# A helical minibinder against ATP synthase subunit delta

The starting design is a small helical protein that lays two of its three helices against a helical face of ATP synthase subunit delta from Leptospirillum. All structures and effects on binding described here come from a computer model's assessment of the interface, and none is measured.

Target sequence: MKIGKKSEARAKRLVEFLMERIAAEEERFSLWDRALSILESLRFNRKVRAFSLTRSIPLPEKTEFFQRVFQNNGISLPEEASGVFLSVLILEDLWDALPYCRSQLQKRFFDETGQVEVSIESAQALPEGEKKKAEQLLSEKLGNLKVRANWTINPELIAGLVIQAGTHVWDGSLKGRLNQMQGELLDRA

Starting binder: MSAYERFLRRYRRILRILAAARGSNEAAITIALSFLQRIVRRFLAGDGDEDDDEVLDELEEAVRRRR

Predicted complex (target, then binder):
């Protein structure tokens, strides 16, 4: 969903706040990412949005409600930090900016901690040890960044791997090699 | 003192005022919430301001007297 530039700037400011609280710790990042995911899913709930907007309900009651939702989902956040985040969200009505906020938090955390998210397609399922070897080799080629790989199976590759990181694609599949050979033969003909 | 630490100190004070005024001082609650939104907007804009503490001192005193 597209949001306005003012909402983007406000979301980025909230991400700065969260990054300071996370302090490059993976566990803290995971808790905040899960909390944002819950809030993002709630933004379409009519009762939640009405509750958030109701002026006769004191702000502390609103923030305590969402803090209990986090607790009930096993998300233990510092009470003050979550209170600040929720107060800002509610007072400035930033619900529609939450997907952008979460995306930016992920990007900033991965950049700060030297991590890169990649998608890897394989022709067949690989044993876990083979997956770890491939991830280690990829990490070395990417300057020793920690690889967060999402593995999928695509039998159309015939053999090998297709690796995608952002806009870059490395096609090491048999399908890709056969397509290149076919193109070279047609050009020479 | 960082702008973030000043924001937190004011945020905490406003929450205390809201708790003390709960159920007994509607005017103080309205003013405190308006002030909270003001400091939240400054926080989101990256601005700092030193004047807010004097107004908060007055609100806290008013809430103490009316209990």
């Amino acid at each position: 969903m597209k949001i306005g530039k003012k909402s983007e700037a406000r979301a980025k400011r909230l991400v700065e706040f969260l990054m300071e609280r996370i302090a490059a710790e993976e566990e803290r990042f995971s808790l905040w990412d899960r909390a944002l995911s819950i809030l993002e899913s709630l933004r379409f709930n009519r009762k939640v949005r009405a509750f958030s907007l109701t002026r006769s309900i004191p702000l502390p009651e609103k923030t305590e409600f969402f803090q209990r939702v986090f607790q009930n989902n096993g998300i233990s956040l510092p009470e003050e930090a979550s209170g600040v985040f929720l107060s800002v969200l509610i007072l400035e009505d930033l619900w529609d900016a939450l997907p952008y906020c979460r995306s930016q938090l992920q990007k900033r955390f991965f950049d700060e901690t030297g991590q890169v998210e990649v998608s890897i397609e394989s022709a067949q399922a690989l044993p876990e040890g083979e997956k770890k070897k491939a991830e280690q080799l990829l990490s070395e080629k990417l300057g020793n960044l920690k690889v967060r790989a999402n593995w999928t199976i695509n039998p159309e590759l015939i053999a090998g791997l297709v690796i995608q990181a952002g806009t870059h694609v490395w096609d090491g599949s048999l399908k890709g090699r056969l397509n290149q050979m076919q193109g070279e033969l047609l050009d020479r003909a | 003192m960082s702008a973030y630490e000043r924001f937190l100190r004011r945020y905490r004070r406003i929450l205390r005022i809201l708790a003390a005024a709960r159920g007994s001082n509607e005017a103080a609650i309205t003013i405190a919430l308006s002030f909270l939104q003001r400091i939240v907007r400054r926080f989101l804009a990256g601005d700092g301001d030193e004047d807010d503490d004097e107004v908060l001192d007055e609100l806290e005193e008013a809430v103490r007297r009316r209990r």

On binder helix 1, Tyr4, Phe7, Tyr11 and Arg12 meet the target around its Phe17, Glu80 and Val84. Helix 2 runs from Leu36 to Leu44 across the target's Leu91, Val88 and Glu92, reaching its Arg10 and Arg13. Each step makes one or two swaps in the running best and is compared with it.

## Helix 2 and the contacts around it

Step 1. What does Gln37Val, on helix 2, do to the design?

Result: It ranks worse and is dropped. Binder Gln37 hydrogen-bonds to the target's Glu92 and to the backbone of its Leu91. Valine is shorter and has no polar side-chain atoms, so it can make neither bond, which may be why the variant cannot be placed with confidence.

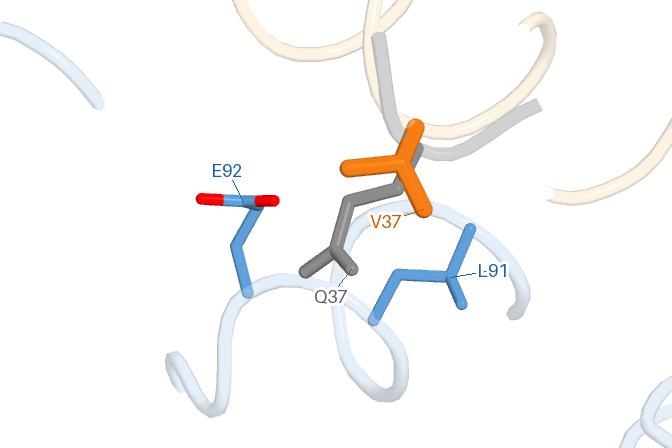
Gln37Val near target Leu91 and Glu92, with the old side chain in gray, the new one in orange and target residues in blue. Dashes in these pictures mark polar contacts in a single prediction; the text follows the consensus of the predictions, so the two can differ.

Step 2. How does Arg22Tyr + Arg41His fare, with one swap in a loop and one on helix 2?

Result: The pair is predicted to weaken binding greatly. Binder Arg22 forms a salt bridge with target Glu61, and Arg41 forms one with target Glu92. Tyrosine is uncharged and histidine mostly so, which probably costs both bridges. No reliable pose emerges, and the two effects cannot be separated.

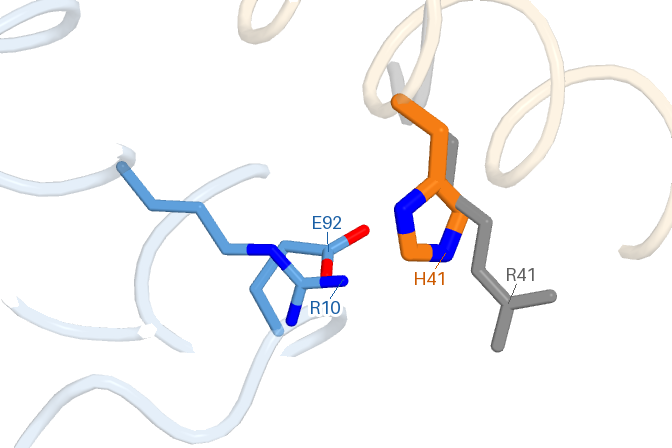
Arg41His with target Arg10 and Glu92.

Step 3. What follows from Leu44Met, near the end of helix 2?

Result: Computed binding goes down sharply. Binder Leu44 nestles among the target's Arg10, Arg13, Leu14, Val88 and Glu92. Methionine is also hydrophobic, but it is unbranched and more flexible, and the variant's placement is uncertain. The site seems to select for shape as well as greasiness.

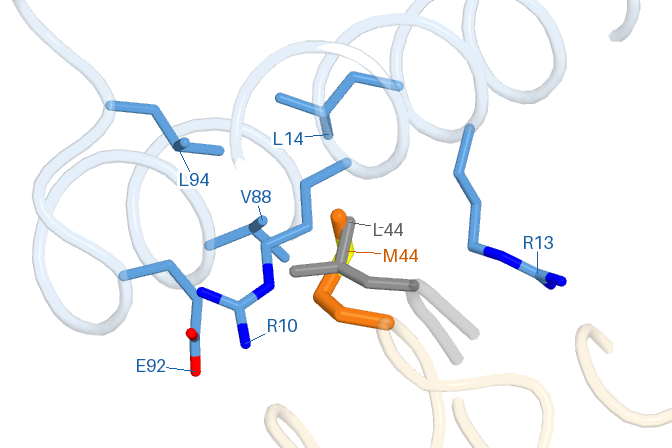
Leu44Met among target Arg10, Arg13, Leu14, Val88, Glu92 and Leu94.

Step 4. What happens with Tyr4Trp + Val40Met, one swap on each contacting helix?

Result: The calculation disfavors it. Binder Tyr4 rests against target Phe17, and Val40 against target Val88. Both replacements are larger and might crowd these surfaces, but without a trustworthy pose neither can be singled out.

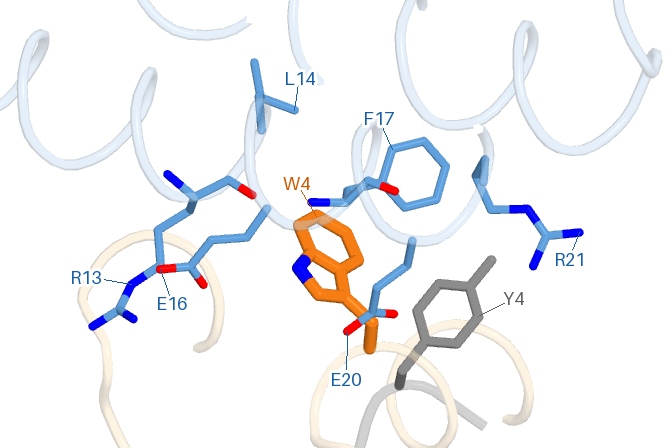
Tyr4Trp near target Arg13, Phe17, Glu20 and Arg21.

## The end of helix 2 and the following loop

Step 5. Where does Glu50Asp, in the loop after helix 2, leave the design?

Result: It is predicted to be neutral, and the starting design remains the running best. Neither side chain keeps in touch with the target, and the swap preserves the negative charge, so the interface has little reason to respond.

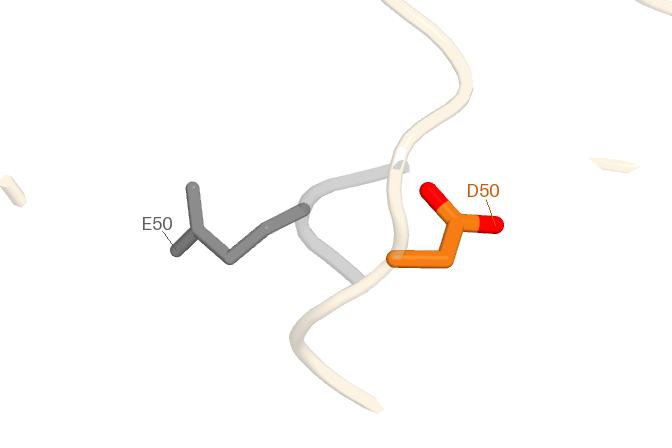
Glu50Asp, with the old binder laid onto the new pose and no target residue close enough to draw.

Step 6. And what of Ala45Asp, at the end of helix 2?

Result: It ranks better and becomes the running best. Binder Ala45 has no lasting contact, whereas Asp45 forms a salt bridge with target Arg10. Neighboring Leu44 loses its contact with target Arg13, but the new charge pair apparently outweighs that. An unused position now offers an acid to a basic part of the target.

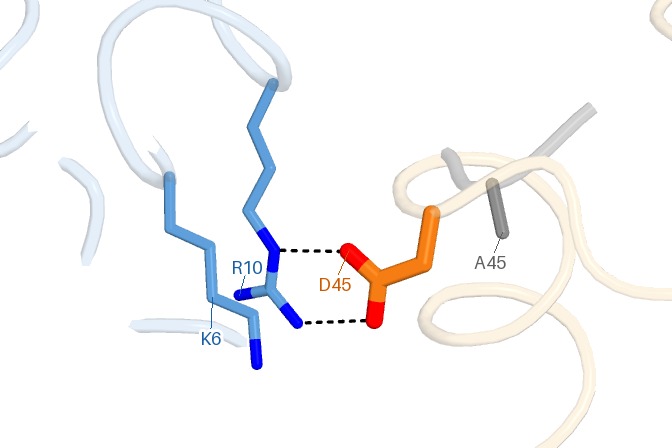
Ala45Asp with target Lys6 and Arg10.

## The hydrophobic face and its margins

Step 7. With Asp45 in place, how does Phe7Ser + Phe43Met compare?

Result: This pair is predicted to be strongly deleterious. Binder Phe7, on helix 1, covers target Val84. Phe43, on helix 2, lies against target Arg13 and hydrogen-bonds to it through its own backbone. Small, polar serine and flexible methionine offer no flat ring, a plausible reason why the model finds no convincing arrangement, though either swap could be responsible.

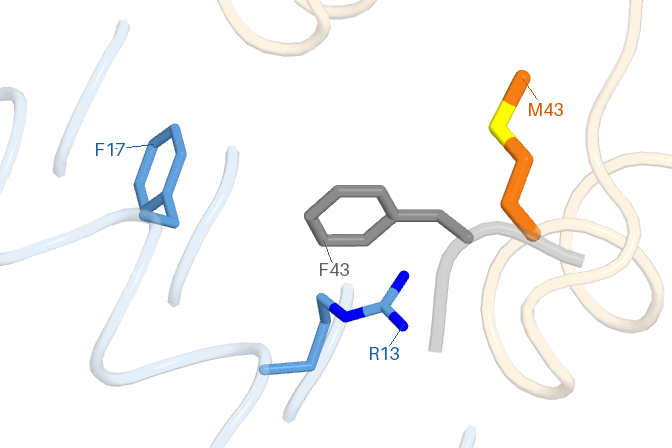
Phe43Met near target Arg13 and Phe17, with the variant laid onto the earlier design's pose.

Step 8. What is the effect of Arg12Val + Val40Thr, on helices 1 and 2?

Result: The design ranks far worse, and its position on the target is unresolved. Valine cannot reproduce the salt bridge from binder Arg12 to target Glu80. Threonine keeps the shape of Val40 but brings a hydroxyl to the spot facing nonpolar target Val88. Either or both could explain the drop.

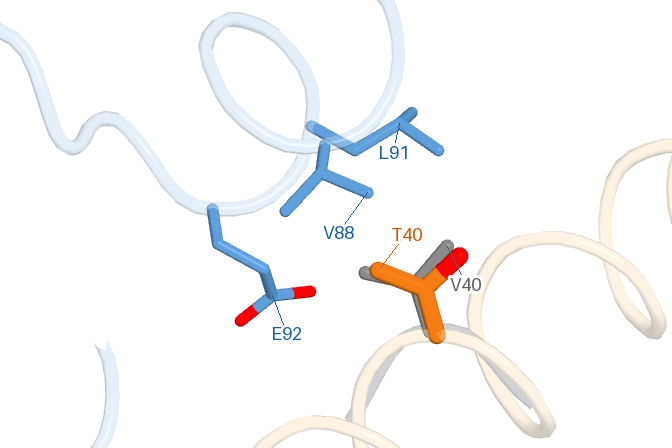
Val40Thr near target Val88, Leu91 and Glu92.

Step 9. How about Val40Ile + Gly46Glu, on helix 2 and just past it?

Result: Computed binding stays about level, and the pair is not kept. Binder Ile40 holds on to target Val88 and also reaches Ser87. Glu46 leans against target Arg13, which glycine only grazes, though no salt bridge appears. Binder Tyr4 gains a hydrogen bond to target Arg21, and Leu44 regains Arg13. Extra contacts do not always yield a better prediction.

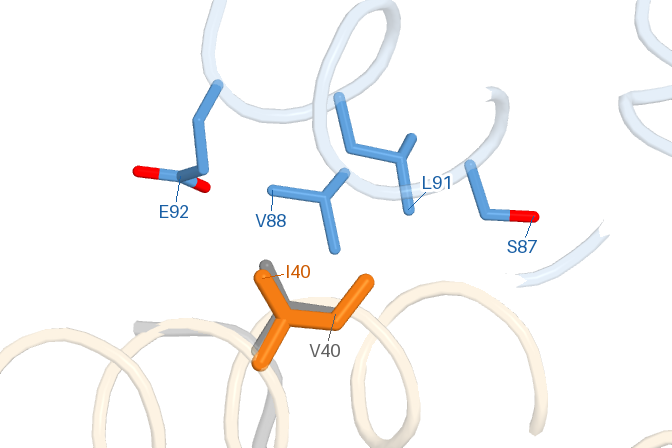
Val40Ile with target Ser87, Val88, Leu91 and Glu92.

Step 10. What comes of Leu15Met + Asp51Glu, on helix 1 and in the loop after helix 2?

Result: The calculation favors the pair, and both swaps join the running best. Neither position touches the target consistently, before or after, so their own contacts do not explain the gain. Elsewhere, binder Leu18 meets target Pro60, Leu33 meets target Leu59, and Tyr4 hydrogen-bonds to target Arg21. The binder may be settling a little differently.

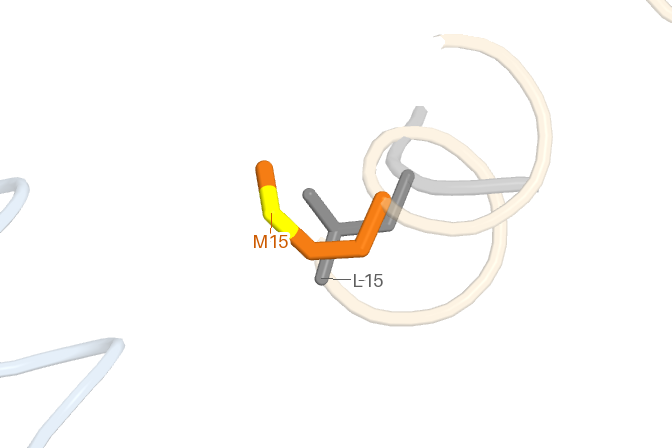
Leu15Met, with no target residue close enough to draw.

## Helix 1

Step 11. How does the design respond to Tyr4Phe + Leu8Ala, both on helix 1?

Result: Computed binding goes down. Without a hydroxyl, binder Phe4 gives up the hydrogen bond to target Arg21. It lies against Phe17 and the charged Arg13, Glu16 and Glu20, whose charges it cannot complement. Leu8 only brushes target Phe17 and Val84, and Ala8 brushes Glu80 instead. Binder Phe7 and Tyr11 gain contacts, while Arg12 loses its packing against target Glu80 and Leu18 leaves Pro60. The cost cannot be assigned to one swap.

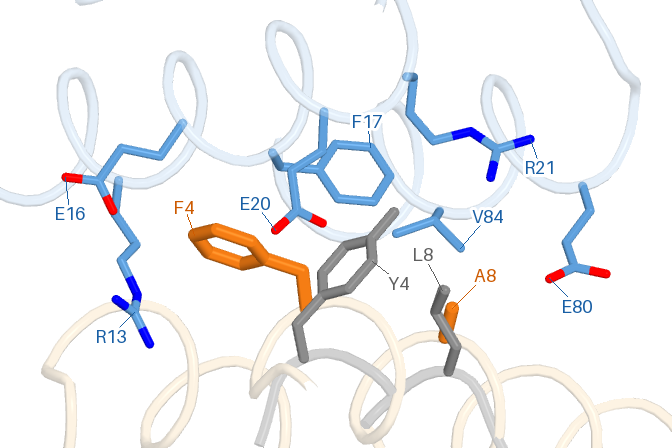
Tyr4Phe + Leu8Ala near target Arg13, Phe17, Glu20, Arg21, Glu80 and Val84.

Step 12. What does Tyr11Gly, in the middle of helix 1, bring?

Result: It ranks far worse. Binder Tyr11 sits against target Val84 and hydrogen-bonds to the backbone at Gly83 and Val84. Glycine removes both ring and hydroxyl, and tends to loosen a helix too. The variant has no dependable pose, suggesting that Tyr11 is an anchor.

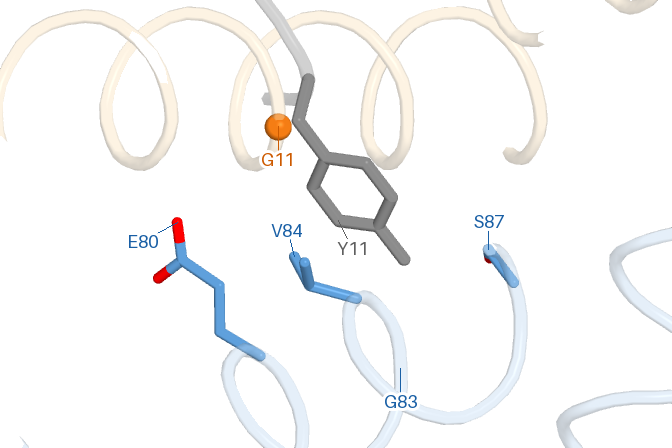
Tyr11Gly near target Glu80, Gly83, Val84 and Ser87.

Step 13. And Tyr11Phe + Phe43Tyr, which moves a hydroxyl from helix 1 to helix 2?

Result: The exchange is predicted to weaken binding greatly. Binder Phe11 touches target Val84 and Ser87 but makes no hydrogen bonds. Tyr43 keeps its contacts with target Arg13 and adds a bond to that residue's backbone. The binder's contacts with target Leu59 and Pro60 disappear. Losing the Tyr11 hydroxyl would fit both this step and the previous one, although Tyr43 may contribute.

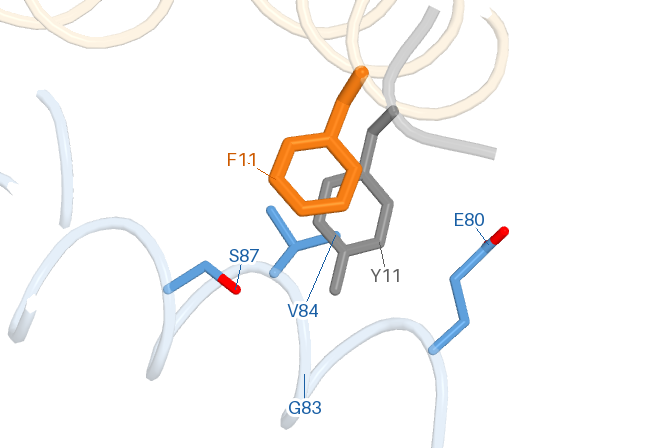
Tyr11Phe near target Glu80, Gly83, Val84 and Ser87.

Step 14. What happens with Tyr4Asp + Val55Glu, on helices 1 and 3?

Result: The pair is predicted to be beneficial and becomes the running best. Binder Asp4 trades the tyrosine's contacts with target Phe17 and Arg21 for a salt bridge to Arg13, despite sitting near the like-charged Glu20. Position 55 stays clear of the target, and binder Arg41 is now close to target Arg10. The new bridge is the likeliest explanation, but Glu55 also makes the binder more negative, and neither swap is tested alone.

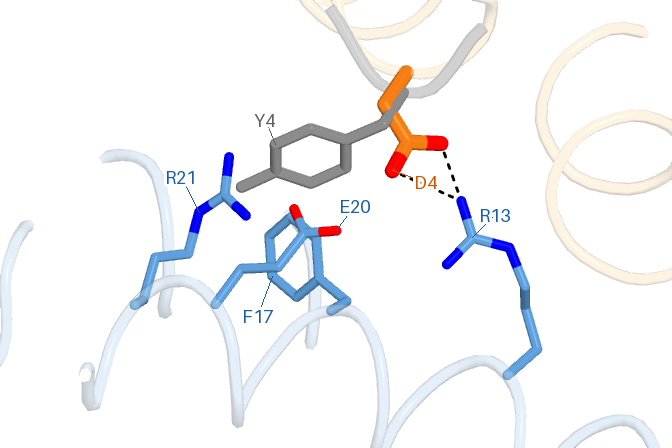
Tyr4Asp with target Arg13, Phe17, Glu20 and Arg21.

## Helix 2 between target Arg10 and Glu92

Step 15. How does Val40Ile + Arg67Ser, on helix 2 and at the binder's C-terminus, compare?

Result: The ranking hardly moves, and the running best is unchanged. Binder Ile40 again touches both Ser87 and Val88 of the target, Leu18 picks up target Leu59, and position 67 stays out of the interface. As in step 9, there seems to be room for an extra methyl group but no evident reward.

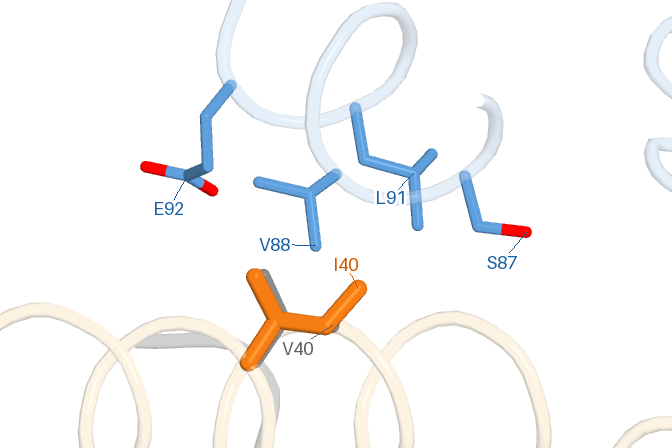
Val40Ile beside target Ser87, Val88, Leu91 and Glu92.

Step 16. What follows from Leu44Gly + Asp45Ser, neighbors at the end of helix 2?

Result: The calculation strongly disfavors it. Glycine scarcely reaches the target surface that binder Leu44 fills, and Ser45 only skims Arg10, with no salt bridge. The change spreads: binder Tyr11 loses hydrogen bonds to target Gly83 and Ser87, and Leu33 replaces Leu18 against target Pro60. Removing two adjacent holds probably lets the binder shift.

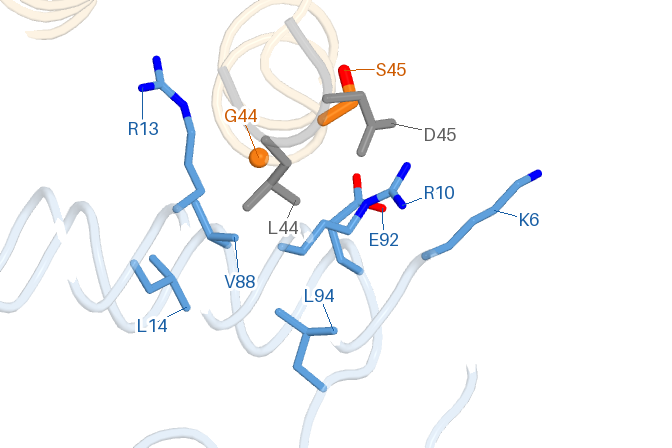
Leu44Gly + Asp45Ser near target Lys6, Arg10, Arg13, Leu14, Val88 and Glu92.

Step 17. What is the outcome of Arg12Glu + Leu44Met, on helices 1 and 2?

Result: Computed binding falls steeply. Binder Glu12 still touches target Glu80, but a salt bridge has become a meeting of like charges. Met44 gains target Arg13 and loses Glu92, and Gln37 loses both its hydrogen bonds. Leu44Met alone is already costly in step 3, so the charge reversal, however unpromising its chemistry, cannot be given all the blame.

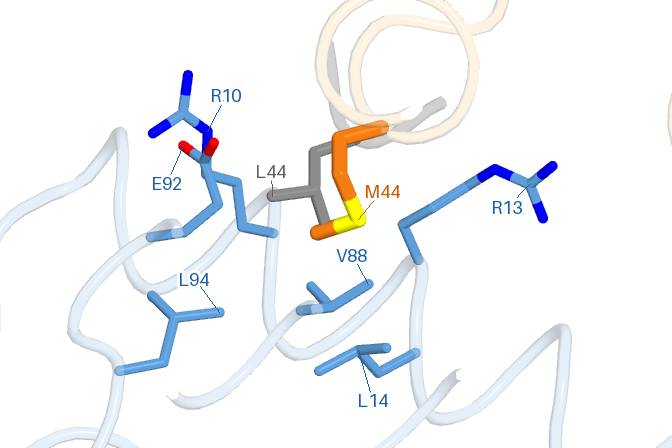
Leu44Met with target Arg10, Arg13, Leu14, Val88, Glu92 and Leu94.

Step 18. How does Arg41Leu + Asp45Ser, one turn apart on helix 2, fare?

Result: It ranks far worse. Leucine removes the positive charge of binder Arg41 from beside target Arg10, but also its salt bridge with Glu92, and Ser45 forfeits the bridge to Arg10. Binder Gln37 loses its bond to the target's Leu91 backbone, and Leu44 slips off target Leu14. Any relief from repulsion appears too small to pay for these losses.

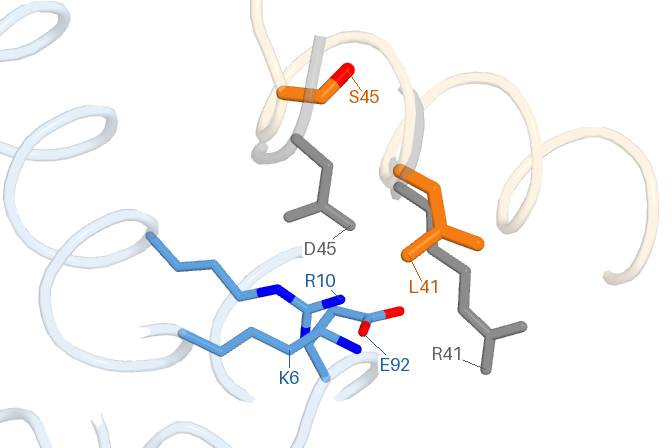
Arg41Leu + Asp45Ser near target Lys6, Arg10 and Glu92.

## What this target wants

The best design overall comes from step 14 and carries Tyr4Asp + Leu15Met + Ala45Asp + Asp51Glu + Val55Glu. It ranks far better than the start, and its interface is predicted with confidence. In this model, binder Met15 joins Leu18 against target Pro60.

Final binder: MSADERFLRRYRRIMRILAAARGSNEAAITIALSFLQRIVRRFLDGDGDEEDDEELDELEEAVRRRR

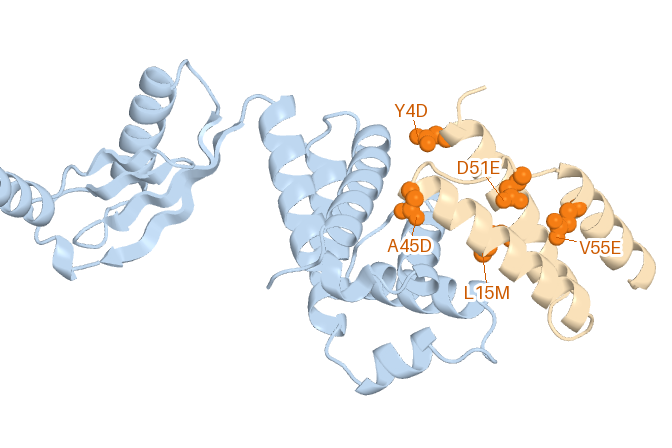
The whole final complex, with the target in pale blue, the binder in pale orange and the side chains that differ from the start as orange spheres.

The predictions favor a hydrophobic center with well-placed hydrogen bonds. Single swaps give the clearest evidence: leucine at binder position 44 for the site around target Leu14 and Val88, tyrosine at 11 for Gly83, Val84 and Ser87, and glutamine at 37 for Leu91 and Glu92. Paired swaps suggest keeping phenylalanine at 7 and 43, and valine or isoleucine at 40.

Around that center, the predictions favor complementary charges. Aspartate at binder position 45 pairs with target Arg10. With less direct support, aspartate at 4 suits target Arg13, and arginines at 12 and 41 suit target Glu80 and Glu92.

The calculation disfavors glycine or methionine at position 44, glycine at 11 and valine at 37, along with combinations that remove the Tyr11 hydroxyl or break salt bridges without forming new ones. A nearby like charge appears tolerable when the same side chain also makes a salt bridge.